# Side-chain requirements for a minibinder against a Vibrio type III secretion protein

The site on this Vibrio type III secretion protein poses a mixed chemical problem. Nonpolar helical surfaces lie among charged side chains, flanked by a strand and loops with backbone groups available for hydrogen bonding. A binder must cover the former while compensating the polar groups it removes from water.

Target sequence: MIERLIAMGYLDTDSASDDSQWQGQCASRRLRWLQSEHYVTIGMQIEPPQNRLWSTQASLVLAVCEEGWDCSLENRDDEWVLWRCYPNKLDDEALISSIKMQLALSRYLEQELLKPVPASKPRIWRSKL

Starting binder sequence: QFIPKLSVSEASGLFSEKEKEDFREIFESRIAYIREKIRQGEDTPETRFFLKLVQRYFAVLSQ

Backbone model:
């Protein structure tokens, strides 16, 4: 499966030695992966804002959307990783679609979940509710 | 360490009513902002996905 992502141009592995076997980049997002007999588990590194409520709110996002039900969120030495498990036999179209959704979810958790609304643009939102 | 997986019921119970109210206001504004971007022509699969996420989150906080 990882080989197919490389061949399709979606995954750039690190050019360095042994360390690149399990790490690379997709759409400028740092990836790591774990291969097993039937699955590959892909982890996307995220750098969330410093906010004490972030992890709780991220957990809610993963609970409320189907795309998050297969995901796990890990904090390891102040590194945040969004993991998702994929069957090895996933076809190319399903694989690409699923990777794009994991990337979109990673971006949402990192950059959009706690992003303030631009205050100067639509004032009508503030007047009624 | 892995963050515990929650059911929707468990997740909605993590916040006080005050916190839910504050988040609801933020997410209402986010929904309006994303809909305006779609109206202006930024109608992409990712933009639609973000709208779906915010709408579902808002629905949970409104229970």
């Amino acid at each position: 499966m990882i080989e197919r992502l490389i061949a399709m141009g979606y995954l750039d592995t690190d050019s360095a030695s042994d360390d690149s076997q399990w790490q690379g980049q997709c759409a400028s997002r740092r990836l790591r992966w774990l291969q097993s007999e039937h699955y590959v588990t892909i982890g996307m590194q995220i750098e969330p804002p410093q906010n004490r409520l972030w992890s709780t709110q991220a957990s809610l996002v993963l609970a409320v959307c189907e795309e998050g039900w297969d995901c796990s969120l890990e904090n390891r030495d102040d590194e945040w990783v969004l993991w998702r498990c994929y069957p090895n036999k996933l076809d190319d179209e399903a694989l690409i679609s699923s990777i794009k959704m994991q990337l979109a979810l990673s971006r949402y958790l990192e950059q959009e979940l706690l992003k303030p609304v631009p205050a100067s643009k639509p004032r009508i939102w503030r007047s009624k509710l | 360490q892995f963050i515990p997986k929650l059911s929707v019921s468990e997740a909605s119970g993590l916040f006080s009513e005050k916190e839910k109210e504050d988040f609801r206001e933020i997410f209402e504004s986010r929904i309006a902002y994303i809909r305006e971007k779609i109206r202006q022509g930024e109608d992409t699969p990712e933009t639609r996905f973000f709208l779906k996420l915010v709408q579902r989150y808002f629905a949970v906080l409104s229970q």

The 63-residue binder has an N-terminal loop and three helices, and each round applies one or more mutations to the running best. All structures and changes in binding are computed predictions, unconfirmed by experiment.

## Round 1. S7→W/R56→Y

Binder S7, in the N-terminal loop, has no persistent partner, while R56 in helix 3 touches target V64 and hydrogen-bonds to its backbone. The predicted affinity conferred by the pair trails that of the running best, here the starting design. Neither new side chain can be placed reliably, leaving the cause unresolved.

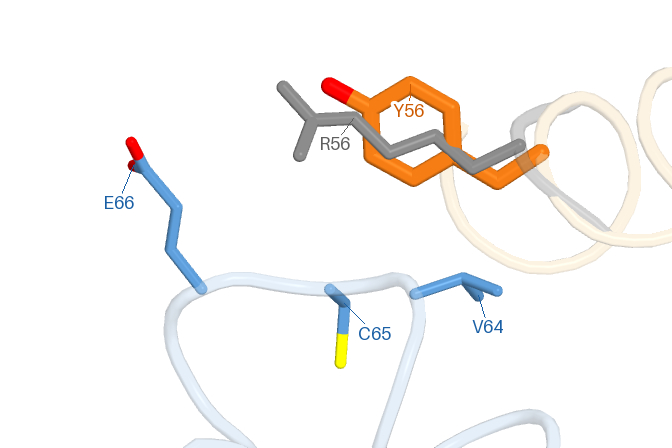
R56→Y near target V64, C65 and E66, with the old side chain gray, the new one orange and target residues blue. Dashes in these pictures mark polar contacts in a single prediction; the text follows the consensus of the predictions, so the two can differ.

## Round 2. I3→M

Binder loop residue I3 lies against target L73 and W80, sharing a backbone hydrogen bond with L73. Carrying I3→M, the binder forms a modelled interaction that roughly matches that of the running best. Methionine keeps these contacts and reaches target S55, apparently to little advantage, and I3 stays.

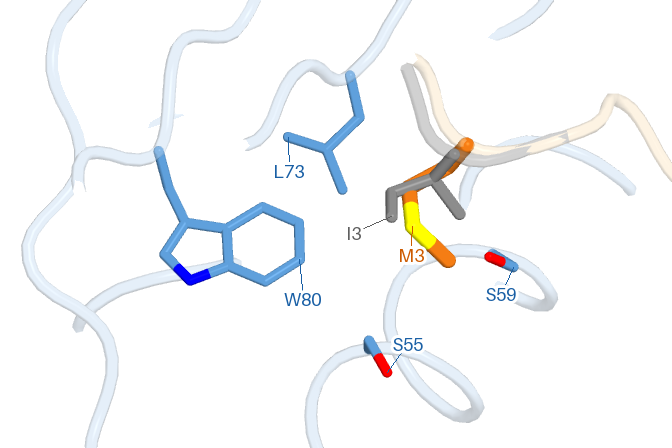
I3→M among target S55, S59, L73 and W80.

## Round 3. L6→F/F50→W

Binder loop residue L6 touches target S59, and F50 in helix 3 covers target A104, R107, Y108 and E112. The pair registers essentially no predicted change from the running best and is set aside. Phenylalanine adds target L60, and tryptophan hydrogen-bonds to the target's A104 backbone, but lost packing at binder Y57 and V60 may offset these additions.

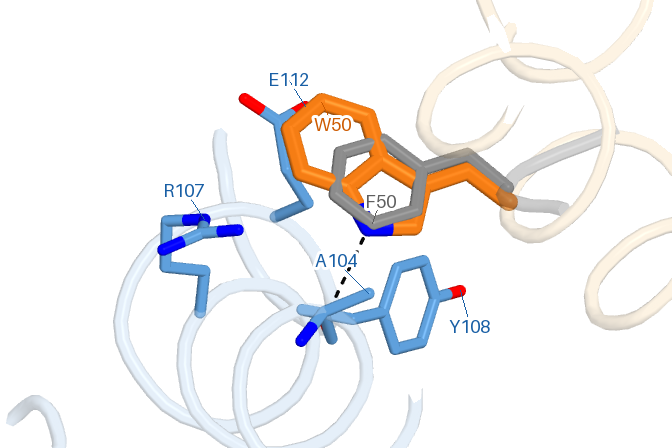
F50→W beside target A104, R107, Y108 and E112.

## Round 4. I3→N/V54→A

Binder I3 contacts target L73 and W80, while V54 in helix 3 rests against target Y108. The variant's computed affinity is far higher, and it becomes the running best. Asparagine leaves target W80 but hydrogen-bonds to S59 and the S55 backbone, and alanine only grazes Y108. Either polar pairing or relieved crowding could account for the gain.

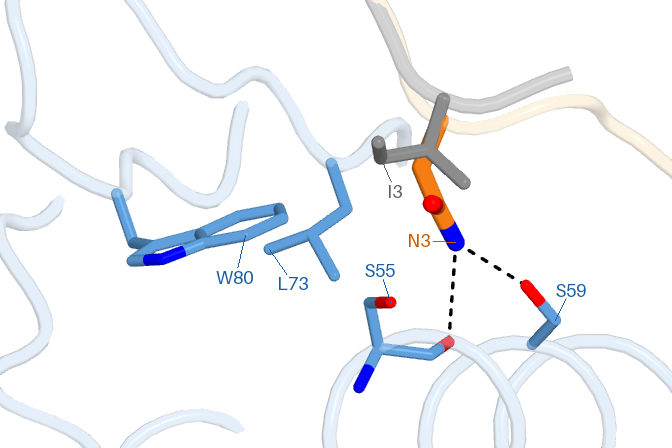
I3→N among target S55, S59, L73 and W80.

## Round 5. I26→Y

Binder I26, in helix 2, makes marginal contact with target V117. Relative to the running best, I26→Y makes the predicted interaction far weaker. Tyrosine hydrogen-bonds to the backbone of target L113 and K115, while binder R30 trades its bonds to the target backbone for a salt bridge, and binder F15 leaves target L60. These exchanges do not clearly explain so large a loss.

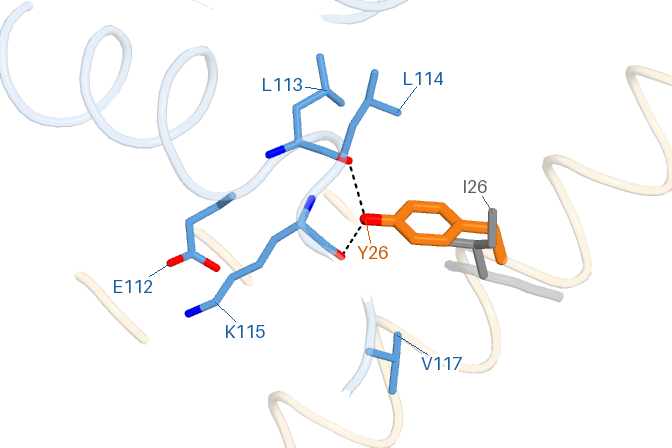
I26→Y beside target E112 to K115 and V117.

## Round 6. I34→Y

Binder I34, also in helix 2, has no lasting target contact. The modelled affinity conferred by I34→Y trails that of the running best. Tyrosine hydrogen-bonds to target E112, but binder F15, E46 and F49 each lose some packing, suggesting that accommodating the ring carries a cost elsewhere.

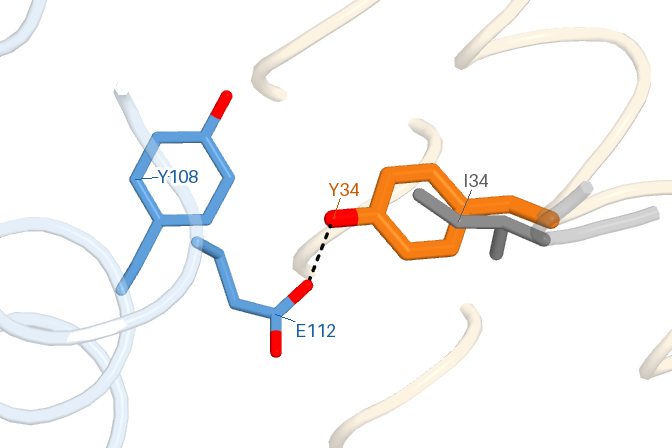
I34→Y near target Y108 and E112.

## Round 7. A54→S

Binder A54 only just reaches target Y108. Carrying A54→S, the binder is expected to interact about as strongly as the running best, which keeps alanine. Serine hydrogen-bonds to that tyrosine, perhaps merely repaying the cost of removing its hydroxyl from water.

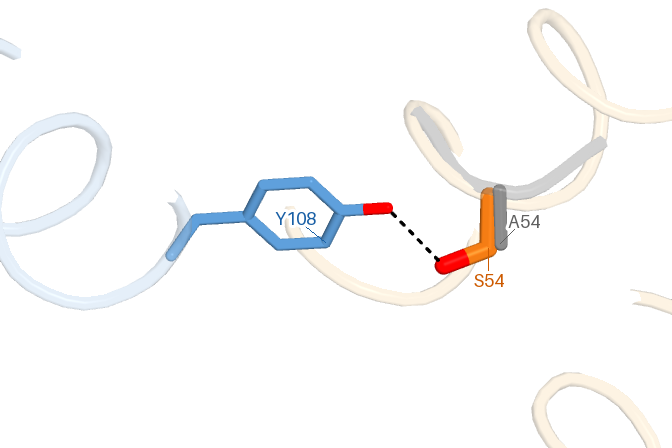
A54→S beside target Y108.

## Round 8. N3→H

The side chain of binder N3 hydrogen-bonds to target S59 and the S55 backbone. N3→H marks a large predicted regression from the running best. Histidine touches target W80 and keeps the backbone bond to L73, but loses the serine bonds. A bulky polar ring without hydrogen-bond partners probably suits this pocket poorly.

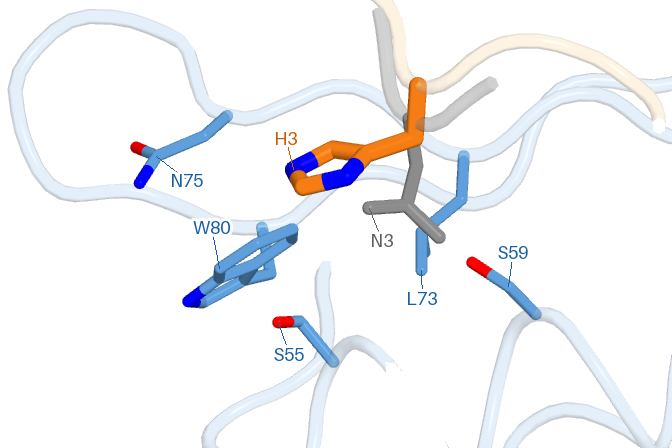
N3→H among target S55, S59, L73, N75 and W80.

## Round 9. N3→L/I34→Y/Y57→L

Binder N3 bonds to the target serines, I34 lacks a regular partner, and Y57 in helix 3 contacts target Q57, L60 and V61, hydrogen-bonding to the glutamine. The variant's affinity appears higher in the prediction, and all three mutations pass into the running best.

Binder L3 meets target L73 and W80, binder Y34 bonds to target E112, and binder L57 covers target L60, V61 and V64. Since I34→Y alone is unfavorable in round 6, the fit of the leucines to nonpolar surfaces is a plausible explanation, though neither is tested alone.

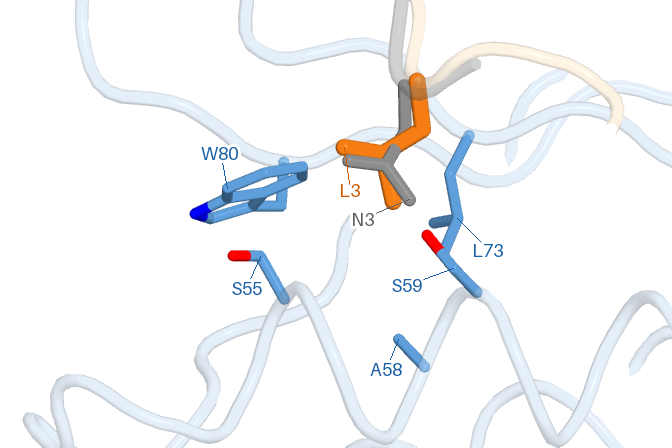
N3→L among target S55, A58, S59, L73 and W80.

## Round 10. V8→I/S29→E/F50→Y

Binder V8 in helix 1 touches target A63, binder S29 in helix 2 skims target V117, and binder F50 covers target A104, Y108 and E112. Relative to the running best, the combination weakens the computed interaction. Isoleucine adds target V64, glutamate stays peripheral, and tyrosine bonds to the target's A104 backbone. Loss of the salt bridge from binder R56 to target E67 may contribute.

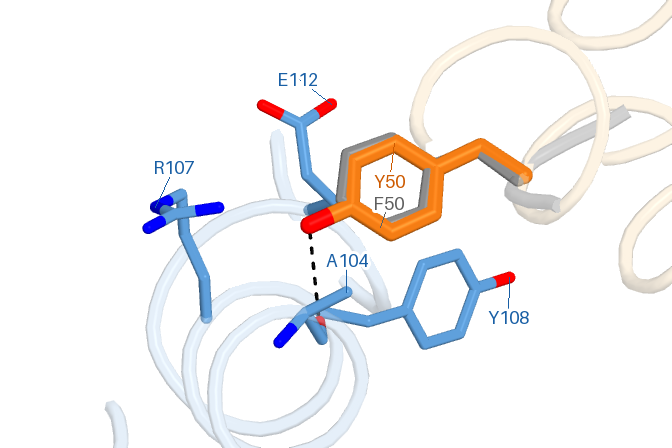
F50→Y beside target A104, R107, Y108 and E112.

## Round 11. Q1→H

The binder's terminal Q1 shares a backbone hydrogen bond with target N75. The predicted affinity conferred by Q1→H falls below that of the running best. Histidine preserves the bond, so local contacts offer no explanation, although the distant binder R56 again loses its salt bridge.

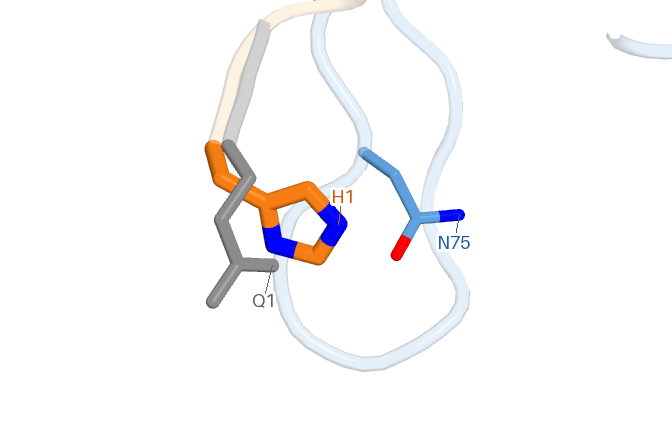
Q1→H beside target N75.

## Round 12. E25→D/F50→P

Binder E25 in helix 2 forms a salt bridge with target R126, and binder F50 spans target A104, Y108 and E112. Carrying both mutations, the binder forms a far weaker modelled interaction than the running best. The shorter aspartate loses the bridge, and proline reaches only target Y108. Lacking an amide hydrogen, proline may also disrupt helix 3.

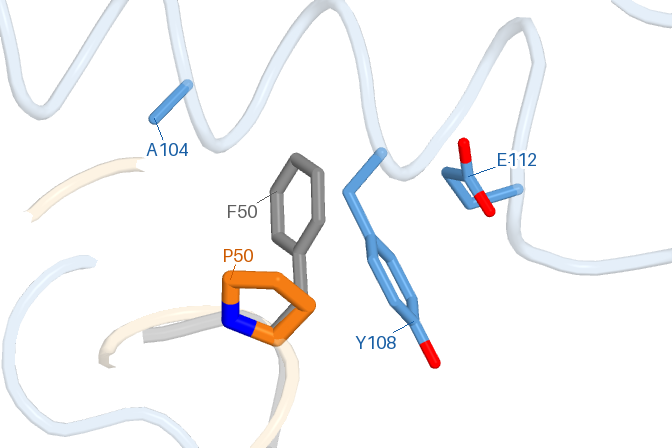
F50→P beside target A104, Y108 and E112.

## Round 13. R30→M

Binder R30 in helix 2 bonds to the backbone of target E112 and K115 and lies along L114, K115 and V117. R30→M registers no appreciable predicted change from the running best, so arginine stays. Methionine retains contact with target K115 and V117, suggesting that the hydrogen bonds add little net benefit here.

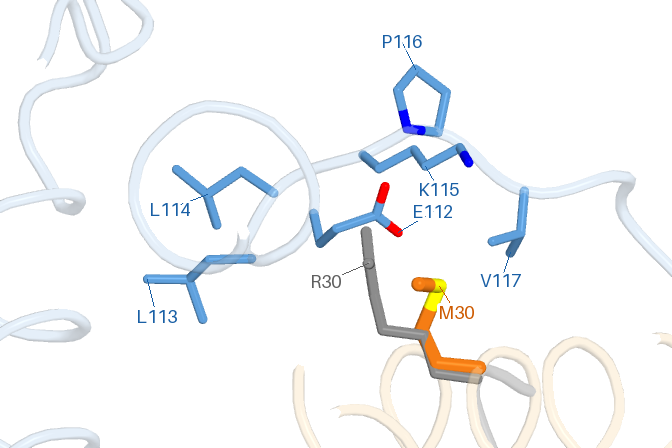
R30→M alongside target E112 to V117.

## Round 14. I26→Y

In the present running best, binder I26 has no consistent target contact. The variant's computed affinity is higher, making it the new running best. Tyrosine bonds to the backbone of target E112, L114 and K115, while binder F23 and F27 gain contacts with target L114 and Q57, respectively.

Binder R30 gives up its bonds to the target backbone just as in round 5, so that exchange cannot explain the reversal. The backgrounds differ only at binder positions 3, 34 and 57, which may alter how helix 2 seats the ring.

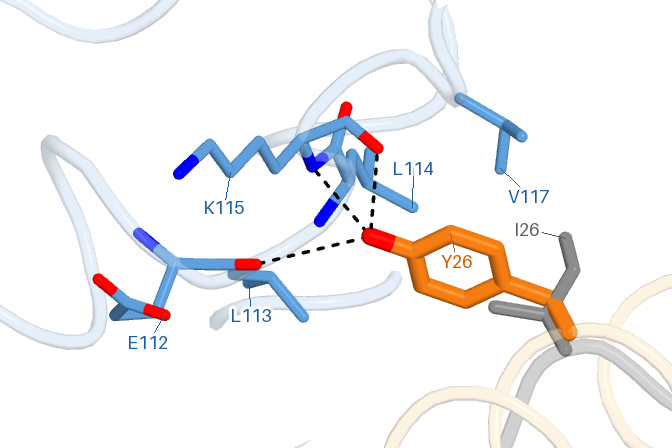
I26→Y beside target E112 to K115 and V117.

## Round 15. F2→N/Y26→F

Binder loop residue F2 covers target S72, E74 and W83, and binder Y26 bonds to the target backbone around L114. Relative to the running best, the pair makes the predicted interaction weaker. Asparagine scarcely reaches the target strand, and phenylalanine, lacking a hydroxyl, keeps packing but no hydrogen bonds. Either loss could be responsible.

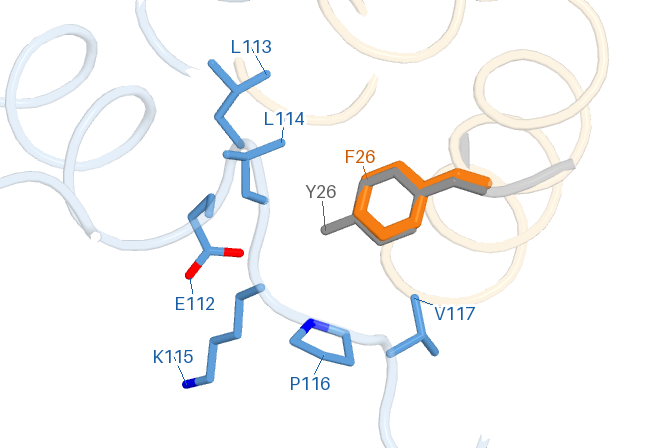
Y26→F alongside target E112 to V117.

## Round 16. F15→Y/F50→L/R56→Q

Binder loop residue F15 contacts target T56, Q57 and L60. Binder F50 covers the patch around target Y108, and binder R56 engages target V64 and E67. The expected affinity conferred by these mutations falls far short of that of the running best. Tyrosine adds a hydrogen bond to target Q57, but leucine reaches only Y108, and glutamine loses the V64 backbone bond and E67 salt bridge. The helix 3 losses probably dominate.

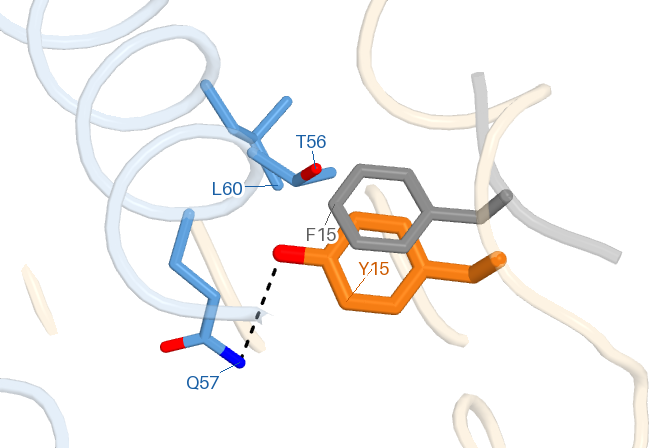
F15→Y beside target T56, Q57 and L60.

## Round 17. L3→I/A54→S

Binder L3 sits against target L73 and W80, and binder A54 brushes target Y108. Carrying both mutations, the binder roughly matches the running best in predicted strength, and neither is retained. Isoleucine reproduces leucine's contacts, while serine again bonds to target Y108 without evident benefit.

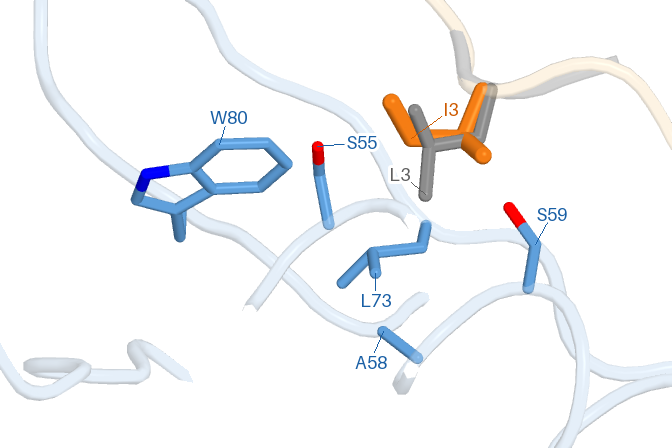
L3→I among target S55, A58, S59, L73 and W80.

## Round 18. L3→I

Binder L3, adjoining target L73 and W80, now changes alone. The prediction shows essentially no change from the running best, and leucine stays. The contacts are preserved, suggesting that this pocket tolerates either branching pattern.

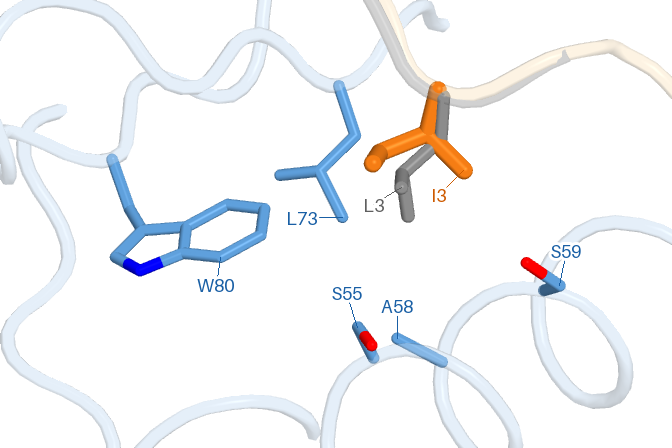
L3→I with target S55, A58, S59, L73 and W80.

## Round 19. Y26→I/F50→Y/V60→I

Binder Y26 bonds to the target backbone, and binder F50 covers target A104, R107, Y108 and E112. Binder V60 in helix 3 lightly contacts target L60 and V64. The variant's modelled affinity is far lower than that of the running best.

Position 26 loses its hydrogen bonds, the new tyrosine bonds to the target's A104 backbone but leaves R107, and position 60 remains peripheral. Undoing round 14 probably contributes, although the individual effects cannot be separated.

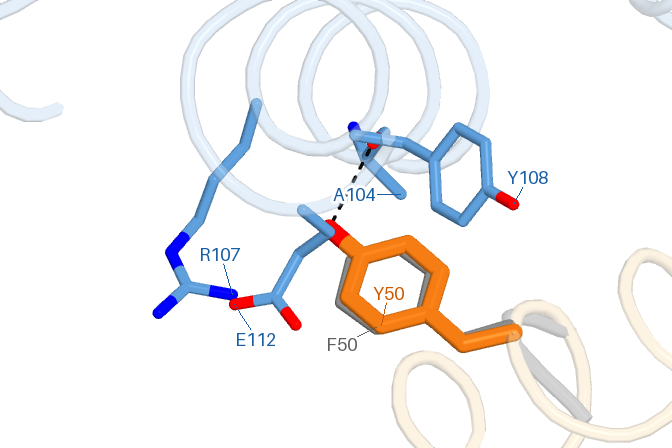
F50→Y beside target A104, R107, Y108 and E112.

## What the target asks of a binder

The overall best is the round 14 design, which differs from the start by I3→L/I26→Y/I34→Y/V54→A/Y57→L and is predicted to bind far more strongly.

Final binder sequence: QFLPKLSVSEASGLFSEKEKEDFREYFESRIAYYREKIRQGEDTPETRFFLKLAQRLFAVLSQ

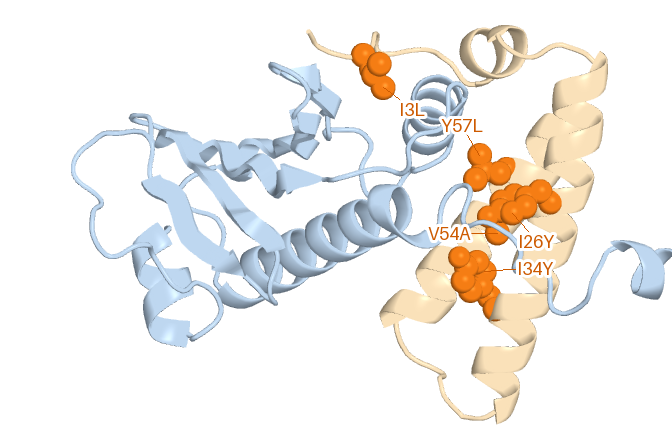
The final complex, with the target pale blue, the binder pale orange and side chains that differ from the start as orange spheres.

The predictions favor an N-terminal loop whose backbone pairs with target L73 and N75, with binder F2 covering the neighboring strand surface. Binder position 3 accepts leucine, isoleucine or methionine, or an asparagine that bonds to the target serines, whereas histidine is disfavored.

Along helix 3, the favored binder places F49, F50 and L53 over the surface around target C65, A104 and Y108. It has a small alanine or serine at position 54, leucine at 57 facing target L60, V61 and V64, and arginine at 56 pairing with target E67. Tryptophan appears tolerated at binder position 50. Variants with tyrosine, leucine or proline there, or without R56, all have weaker predicted binding, although each carries other mutations.

On helix 2, the predictions favor binder Y26 bonding to the target backbone, but only in the background containing L3, Y34 and L57, while position 30 accepts arginine or methionine in the setting tested. They give little support to adding hydrogen bonds for their own sake, since a new polar contact seems to help only when the surrounding packing accommodates it.